# Reading a nanobody interface on RadC

The target was the DNA repair protein RadC from Empedobacter, possibly a single domain of it: MQNIIVSEFSTEYKLKAVKNESFELNKIVNNHNQSELILRSLYDGSIMIYESFFVLFLDNSLRVKGFLKVSQGGLTQTSVDVRVIFNAALNCLATGLIISHNHPSGKLEPSQADIRITQKIKEGCEILDINLIDHIIITEFDSYSFLENKIL

The starting binder was a nanobody of 122 residues: EVQLVESGGGLVQPGGSLRLSCAASGFNLTFYAMSWVRQAPGKGLEWVADIRASGRKTYYVDSVKGRFTISRDNAKKSLYLQMNSLRAEDTAVYYCARNAFGYPGTLEFDHRGQGTLVTVSS

Computed backbone of the complex, before any changes:
């Protein structure tokens, strides 16, 4: 009979919040127009070029705590990893999220992939006691709110 | 099949008012910016007004600013143009148009209605 050594040693993981950039988006987000204004500033002129996916992190007062660019150049598959989103949300202690992506084509209609990822993030938010406030699609001259159109 | 049906045109005296309506069917209006365009007798097509998909941003050609108001009711699948202080130069066939990819002020539409005639005459 062979002795089996059970390793009682594993890597200790510690939670560490590291501020990477200045927290300068100190604005309250109460409506679609305020959300759109902030989100447009993050796209850096790329709205008509390639897809990017952003998350705004909010506190209980709906004040922007920070943001994360989750992916860029969304090709044919989803490049949105919800673990990355929730890792950032938990590290900054967000209580609310606004998610956003752009359609370079100018079409506002959500794709089936957009709907699926939104639902996945919503479910994760519900488990983690985070409020998914909206998903906003940005085009060059317009935007579409999942919340306003009752599909959130 | 996408359909846009205009109504509310007619004969009106200068300084009068009309309200044009456009009934939309066969598509989800909430995904589209919508426009009014017009064609005066013997003239080319002229863009008049645009309203963004959300209904929160509107744009007008300079000649109608302050006189015309574009609006939409997405629940009723309808687009409107309230025309006040009408002038003889506003005489035209007015078309409702779907602006799928265009800028405000574009004449490039993927669908347009059959039009409703507005005549401003003494």
């Amino acid at each position: 009979m062979q002795n089996i050594i059970v390793s009682e040693f594993s890597t200790e993981y510690k939670l560490k919040a590291v501020k990477n950039e200045s927290f300068e988006l100190n604005k309250i987000v109460n409506n679609h127009n305020q959300s759109e204004l902030i989100l447009r500033s993050l796209y850096d002129g790329s709205i008509m070029i390639y897809e990017s996916f952003f998350v705004l992190f909010l506190d209980n007062s709906l004040r922007v705590k920070g943001f994360l660019k989750v992916s860029q150049g969304g090709l044919t598959q989803t490049s949105v990893d919800v673990r990355v989103i929730f890792n950032a949300a938990l590290n900054c202690l967000a209580t609310g999220l606004i998610i956003s992506h752009n359609h370079p084509s100018g079409k506002l209609e959500p794709s089936q992939a957009d709907i699926r990822i939104t639902q996945k993030i919503k479910e994760g938010c519900e488990i983690l006691d985070i409020n998914l406030i909206d998903h906003i699609i940005i085009t060059e001259f317009d935007s579409y709110s999942f919340l306003e159109n009752k599909i959130l | 099949e996408v359909q846009l049906v205009e109504s509310g045109g007619g004969l009106v005296q200068p300084g009068g008012s009309l309200r044009l309506s456009c009934a939309a069917s066969g598509f989800n209006l909430t995904f589209y910016a919508m426009s009014w365009v017009r064609q005066a007798p013997g003239k080319g097509l002229e863009w008049v007004a645009d309203i963004r998909a959300s209904g929160r941003k509107t744009y007008y050609v300079d000649s109608v600013k302050g006189r015309f108001t574009i609006s939409r009711d997405n629940a009723k699948k309808s687009l409107y143009l309230q025309m006040n202080s009408l002038r003889a130069e506003d005489t035209a066939v007015y078309y409702c148009a779907r602006n799928a990819f265009g800028y405000p002020g574009t004449l490039e539409f993927d669908h347009r209605g059959q039009g409703t005639l507005v005549t401003v005459s003494s």

The site combined a helical patch bearing target E36 and R40, a strand from D142 to Y144, and loops that included E109, P110, F141, E148 and N149. Residues are numbered sequentially along each chain, without an antibody scheme.

In the binder's CDR1, F31 lay against target E109, P110 and Y144. In CDR2, R52 rested on target D142, and the backbone of A53 hydrogen-bonded to that same aspartate. Binder R56 and K57 formed salt bridges with target E148 and E36 respectively, although K57 also sat near the like charge of target R40. In CDR3, Y103 and P104 leaned on target F141.

All structures and binding effects here were computed, not measured. Each variant was built on the best design so far, called the reference, and compared with it.

## CDR1 and its partners along the strand

Variant 1 combined T30G and P104V, and its predicted binding was, in a word, worse. Binder T30 had grazed target Y144 and N149, while P104 had rested on target F141. The variant could not be placed reliably on the target. Adding glycine and removing proline both tend to loosen loops, which may have mattered. Both edits were dropped.

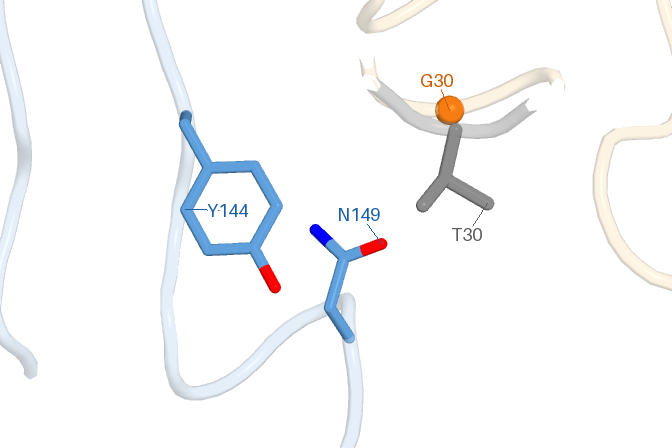
T30G near target Y144 and N149, with the old side chain gray, the new one orange and target residues blue. Each close-up shows one of several predicted models, with close polar atoms joined by dashes; the text goes by what most predictions agree on, which may be fewer bonds.

Variant 2 carried F31Y and R56N, a change predicted to hurt binding. No dependable pose emerged. Tyrosine preserved the ring that had faced target E109, P110 and Y144, whereas a short, neutral asparagine could not reproduce the salt bridge to target E148. That loss was a plausible cause, though the pair did not isolate it. The reference stayed.

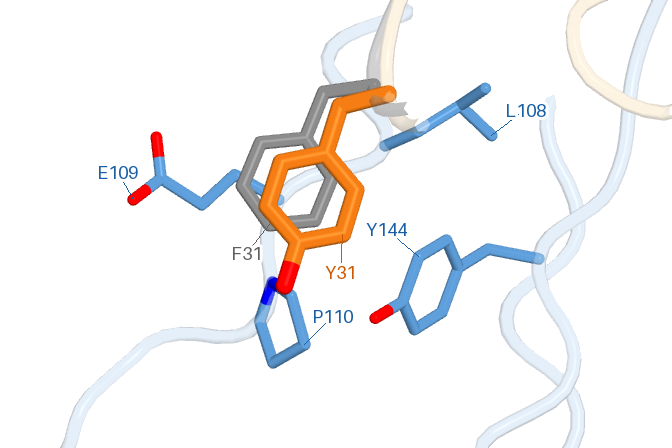
F31Y, overlaid on the earlier design's pose, with target L108, E109, P110 and Y144.

Variant 3 introduced F31E and R52I, and left the reference as the better predicted binder. The edits replaced the ring beside target E109 with an acid and removed a positive charge beside target D142. Both seemed poorly suited to an acidic surface, but the new contacts were too uncertain to check this.

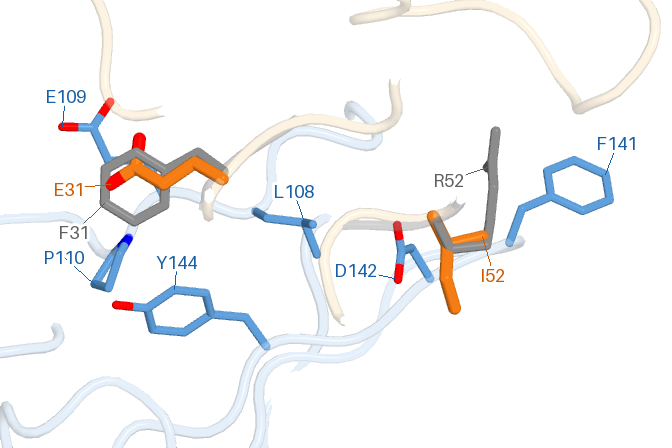
F31E and R52I, overlaid on the earlier design's pose, with target E109, P110, D142 and Y144.

Variant 4 paired F31Y with S54A, and the one-word prediction was better. Binder Y31 kept the packing against target E109, P110 and Y144. Where S54 had brushed only target D142, A54 also lightly touched H32, S143 and E148. Elsewhere, binder F101 settled against target G106.

A small shift in fit may have explained the gain, but neither edit could claim it alone. The result did suggest that R56N had been the liability in variant 2. F31Y and S54A were both carried forward.

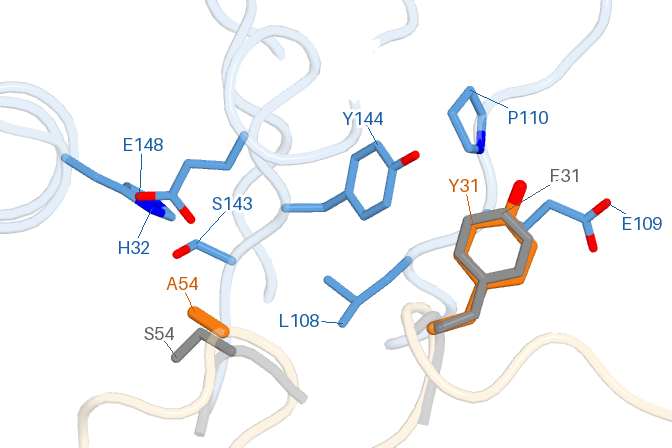
F31Y and S54A with target H32, E109, P110, S143, Y144 and E148.

## CDR2 and the helical patch

Variant 5 made the single edit R56Y, which helped predicted binding. Binder R56 had hydrogen-bonded to target H32 and formed a salt bridge with E148. Y56 instead packed against target H32 and N33 and hydrogen-bonded to E36.

Here the credit belonged to one edit. An exposed salt bridge often contributes little because water competes for both charges, so a ring offering both packing surface and a hydroxyl probably suited the helix better. This variant became the reference.

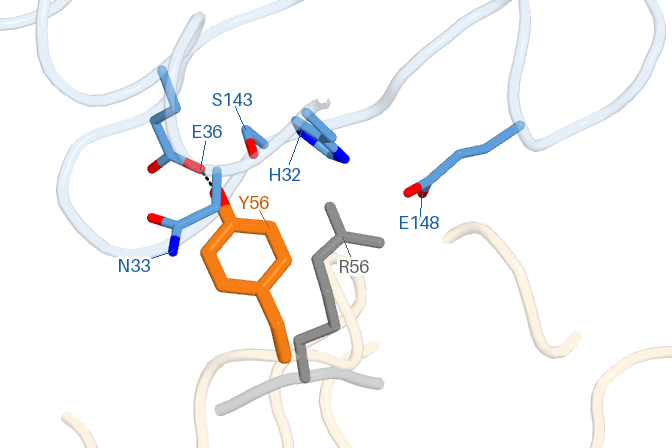
R56Y with target H32, N33, E36, S143 and E148.

With R52K and Y56P, variant 6 left the reference as by far the better modelled binder. Binder K52 still rested on target D142 and added a hydrogen bond to the backbone of F141. P56, however, only grazed target N33, giving up the tyrosine's packing and hydrogen bond. Neighbouring K57 lost its salt bridge to target E36 and moved away from R40. Proline restricts the backbone, so it may have disturbed this whole stretch of CDR2.

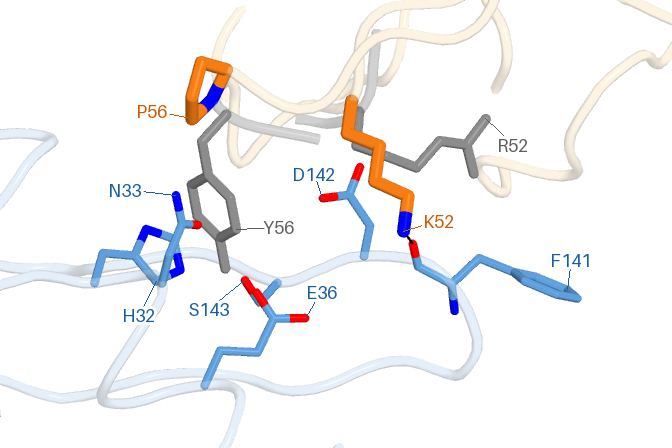
Y56P and R52K with target H32, N33, E36, F141 and D142.

Variant 7 combined T30L and Y56S, and the prediction was, in short, far worse. In the reference, binder T30 lay against target N149, and Y56 engaged target H32, N33 and E36. The variant had no trustworthy pose. Serine retained a hydroxyl but lacked the ring and its reach, a likely cost, although the bulkier leucine could also have contributed.

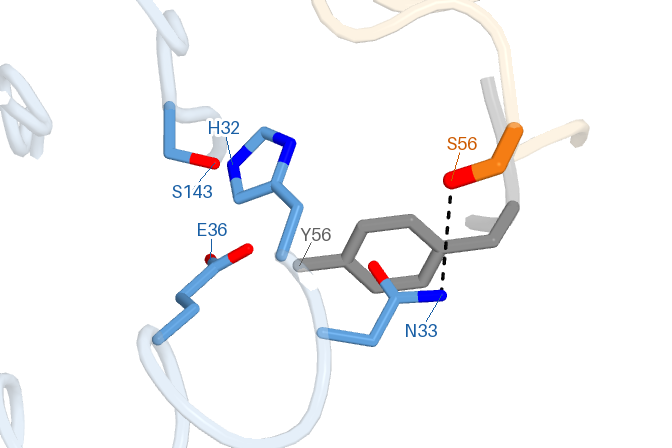
Y56S with target H32, N33, E36 and S143.

Variant 8, with R52H and Y56N, was computed to hurt binding badly, and its placement was unresolved. Histidine is shorter than arginine and mostly neutral, so it probably complemented target D142 less well. Asparagine could offer hydrogen bonds, but little of the tyrosine's surface for target H32 and N33. Variant 5 remained the reference.

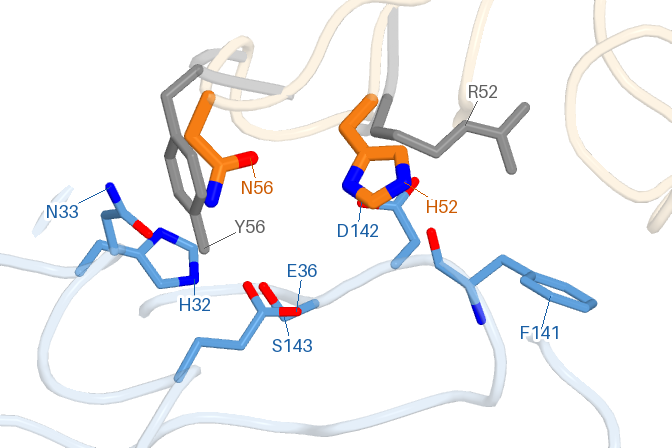
Y56N and R52H, overlaid on the earlier design's pose, with target H32, N33, E36 and D142.

## CDR1 and CDR3 against the target loops

Variant 9 introduced Y31H and F101S, and the reference was expected to outperform it by a wide margin. Binder H31 exchanged the packing on target E109, P110 and Y144 for a hydrogen bond to N149. S101 made no stable contact, whereas F101 had covered target G106 and K107.

Binder T30 also switched from packing to hydrogen bonding with target N149, R52 gained contact with target F141, and Y56 bonded to target S143. These additions apparently could not repay the lost aromatic packing, and the edits were discarded.

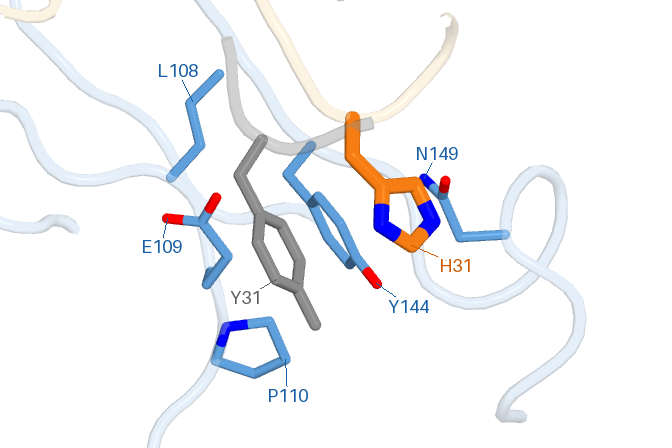
Y31H with target L108, E109, P110, Y144 and N149.

Variant 10 paired T30S with Y103K, and the computed verdict was simply better. Binder S30 only brushed target Y144 and N149, where threonine had packed against N149. K103 lay against target F141, as the tyrosine had. These contacts did not explain the gain. Added positive charge may have suited the generally acidic site, but neither edit was tested alone. Both entered the reference.

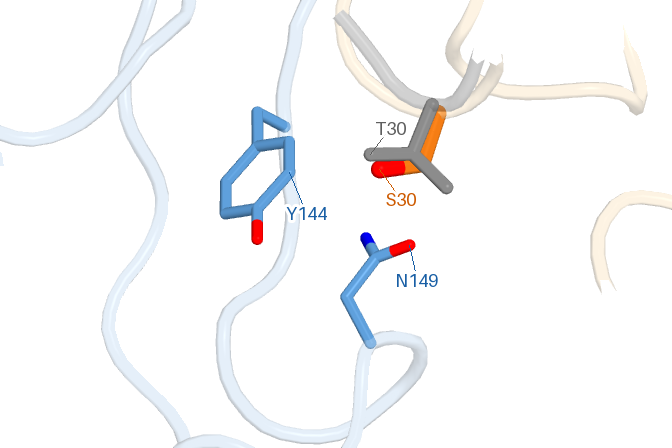
T30S with target Y144 and N149.

## Around the acidic side chains

Variant 11 carried R52D and Y56W, a change that severely hurt predicted binding and left no reliable pose. Aspartate put a negative charge where arginine had met target D142, making repulsion plausible. Tryptophan was aromatic, but larger than tyrosine and without its hydroxyl to offer target E36. Either edit could have been responsible, and neither was kept.

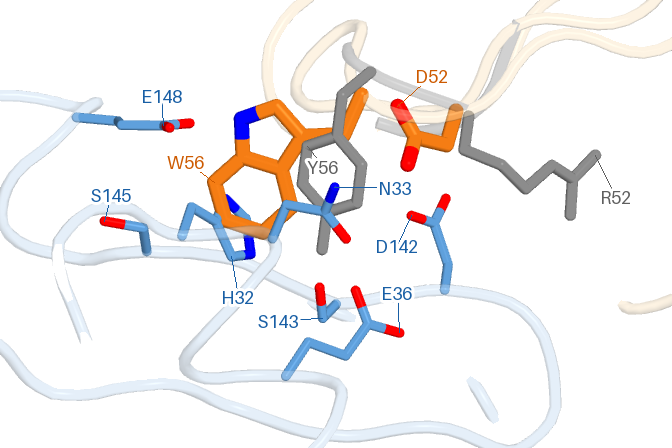
Y56W and R52D, overlaid on the earlier design's pose, with target H32, N33, E36 and D142.

When variant 12 brought in Y56R and F101Y, the reference remained the better predicted binder. Binder R56 packed against target H32 and E148 and restored the E148 salt bridge, but gave up N33 and E36. Y101 kept the contacts with target G106 and K107. Elsewhere, binder A54 lost the backbone hydrogen bond it by then made to target D142, and P104 came away from target F141. The result agreed with variant 5 in favoring tyrosine over arginine at position 56, though F101Y may have shared the cost.

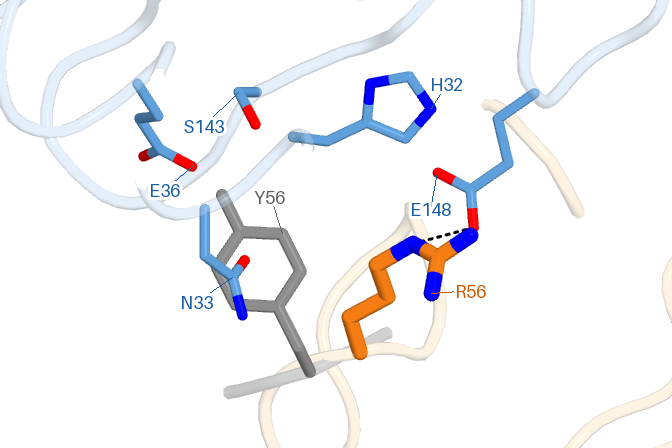
Y56R with target H32, N33, E36, S143 and E148.

Variant 13 combined Y31R and A53K, and its modelled binding was, put briefly, much worse. No clear arrangement was found. Arginine removed the ring facing target E109, P110 and Y144, while lysine added bulk where the binder's backbone bonded to target D142. Positive charge near an acidic surface was evidently not enough, perhaps because the shapes no longer matched.

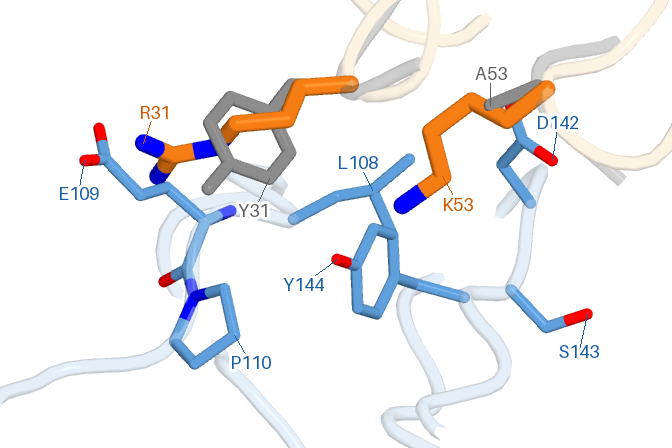
Y31R and A53K, overlaid on the earlier design's pose, with target E109, P110, D142 and Y144.

Variant 14, with Y31H and R52E, was predicted to weaken binding greatly. Its contacts could not be assigned with confidence. Histidine at binder position 31 had already failed to keep the tyrosine's packing in variant 9, and glutamate at 52 would probably have repelled target D142. The reference was unchanged.

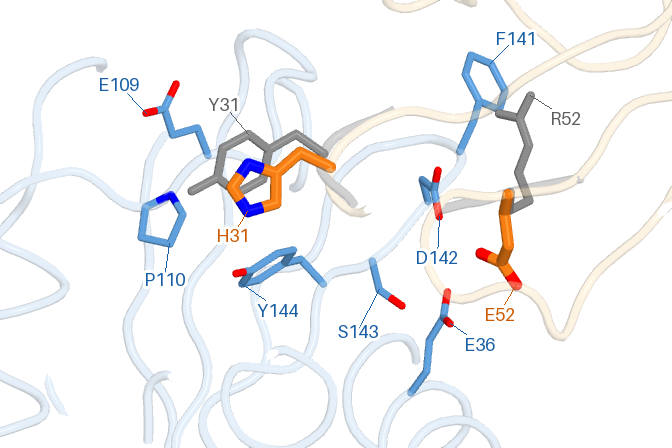
Y31H and R52E, overlaid on the earlier design's pose, with target E109, P110, D142 and Y144.

Variant 15 introduced K57N and G102V, leaving the reference ahead in predicted binding. Binder N57 only grazed target E36, so the salt bridge disappeared along with the like charge near target R40. V102, like the glycine, scarcely touched target F141, but binder P104 lost its packing there. A new hydrogen bond from Y56 to target S143 did not appear to compensate. The lost bridge, a reshaped CDR3 or both may have been responsible.

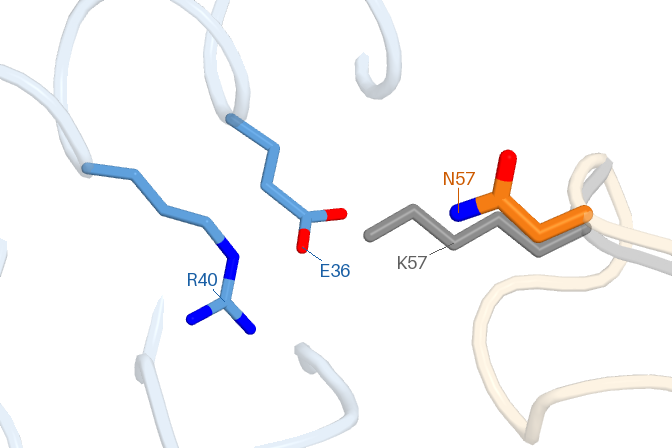
K57N with target E36 and R40.

## The whole interface

The best design overall was variant 10, which differed from the start by T30S, F31Y, S54A, R56Y and Y103K. Its predicted binding was far better than that of the start, and its interface was modelled with confidence.

Its sequence was: EVQLVESGGGLVQPGGSLRLSCAASGFNLSYYAMSWVRQAPGKGLEWVADIRAAGYKTYYVDSVKGRFTISRDNAKKSLYLQMNSLRAEDTAVYYCARNAFGKPGTLEFDHRGQGTLVTVSS

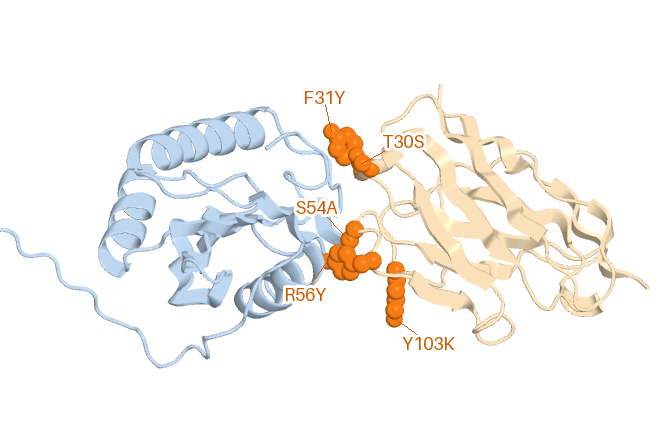
The final complex, with the target pale blue, the binder pale orange and the side chains that differ from the start as orange spheres.

The predictions favored aromatic side chains at binder positions 31, 56 and 101: Y31 against target E109, P110 and Y144, Y56 against target H32 and N33 with a hydrogen bond to E36, and F101 against target G106 and K107. Only the preference at 56 was isolated by a single edit.

Around these rings, they favored a long, positive R52 beside target D142, small alanines at 53 and 54 whose backbones bonded to that aspartate, and K57 paired with target E36. Binder K103 and P104 covered target F141, and a small serine sufficed at position 30.

The predictions argued against acids at binder positions 31 and 52, short side chains or proline at 56, extra bulk at 53, and trading aromatic packing for scattered hydrogen bonds.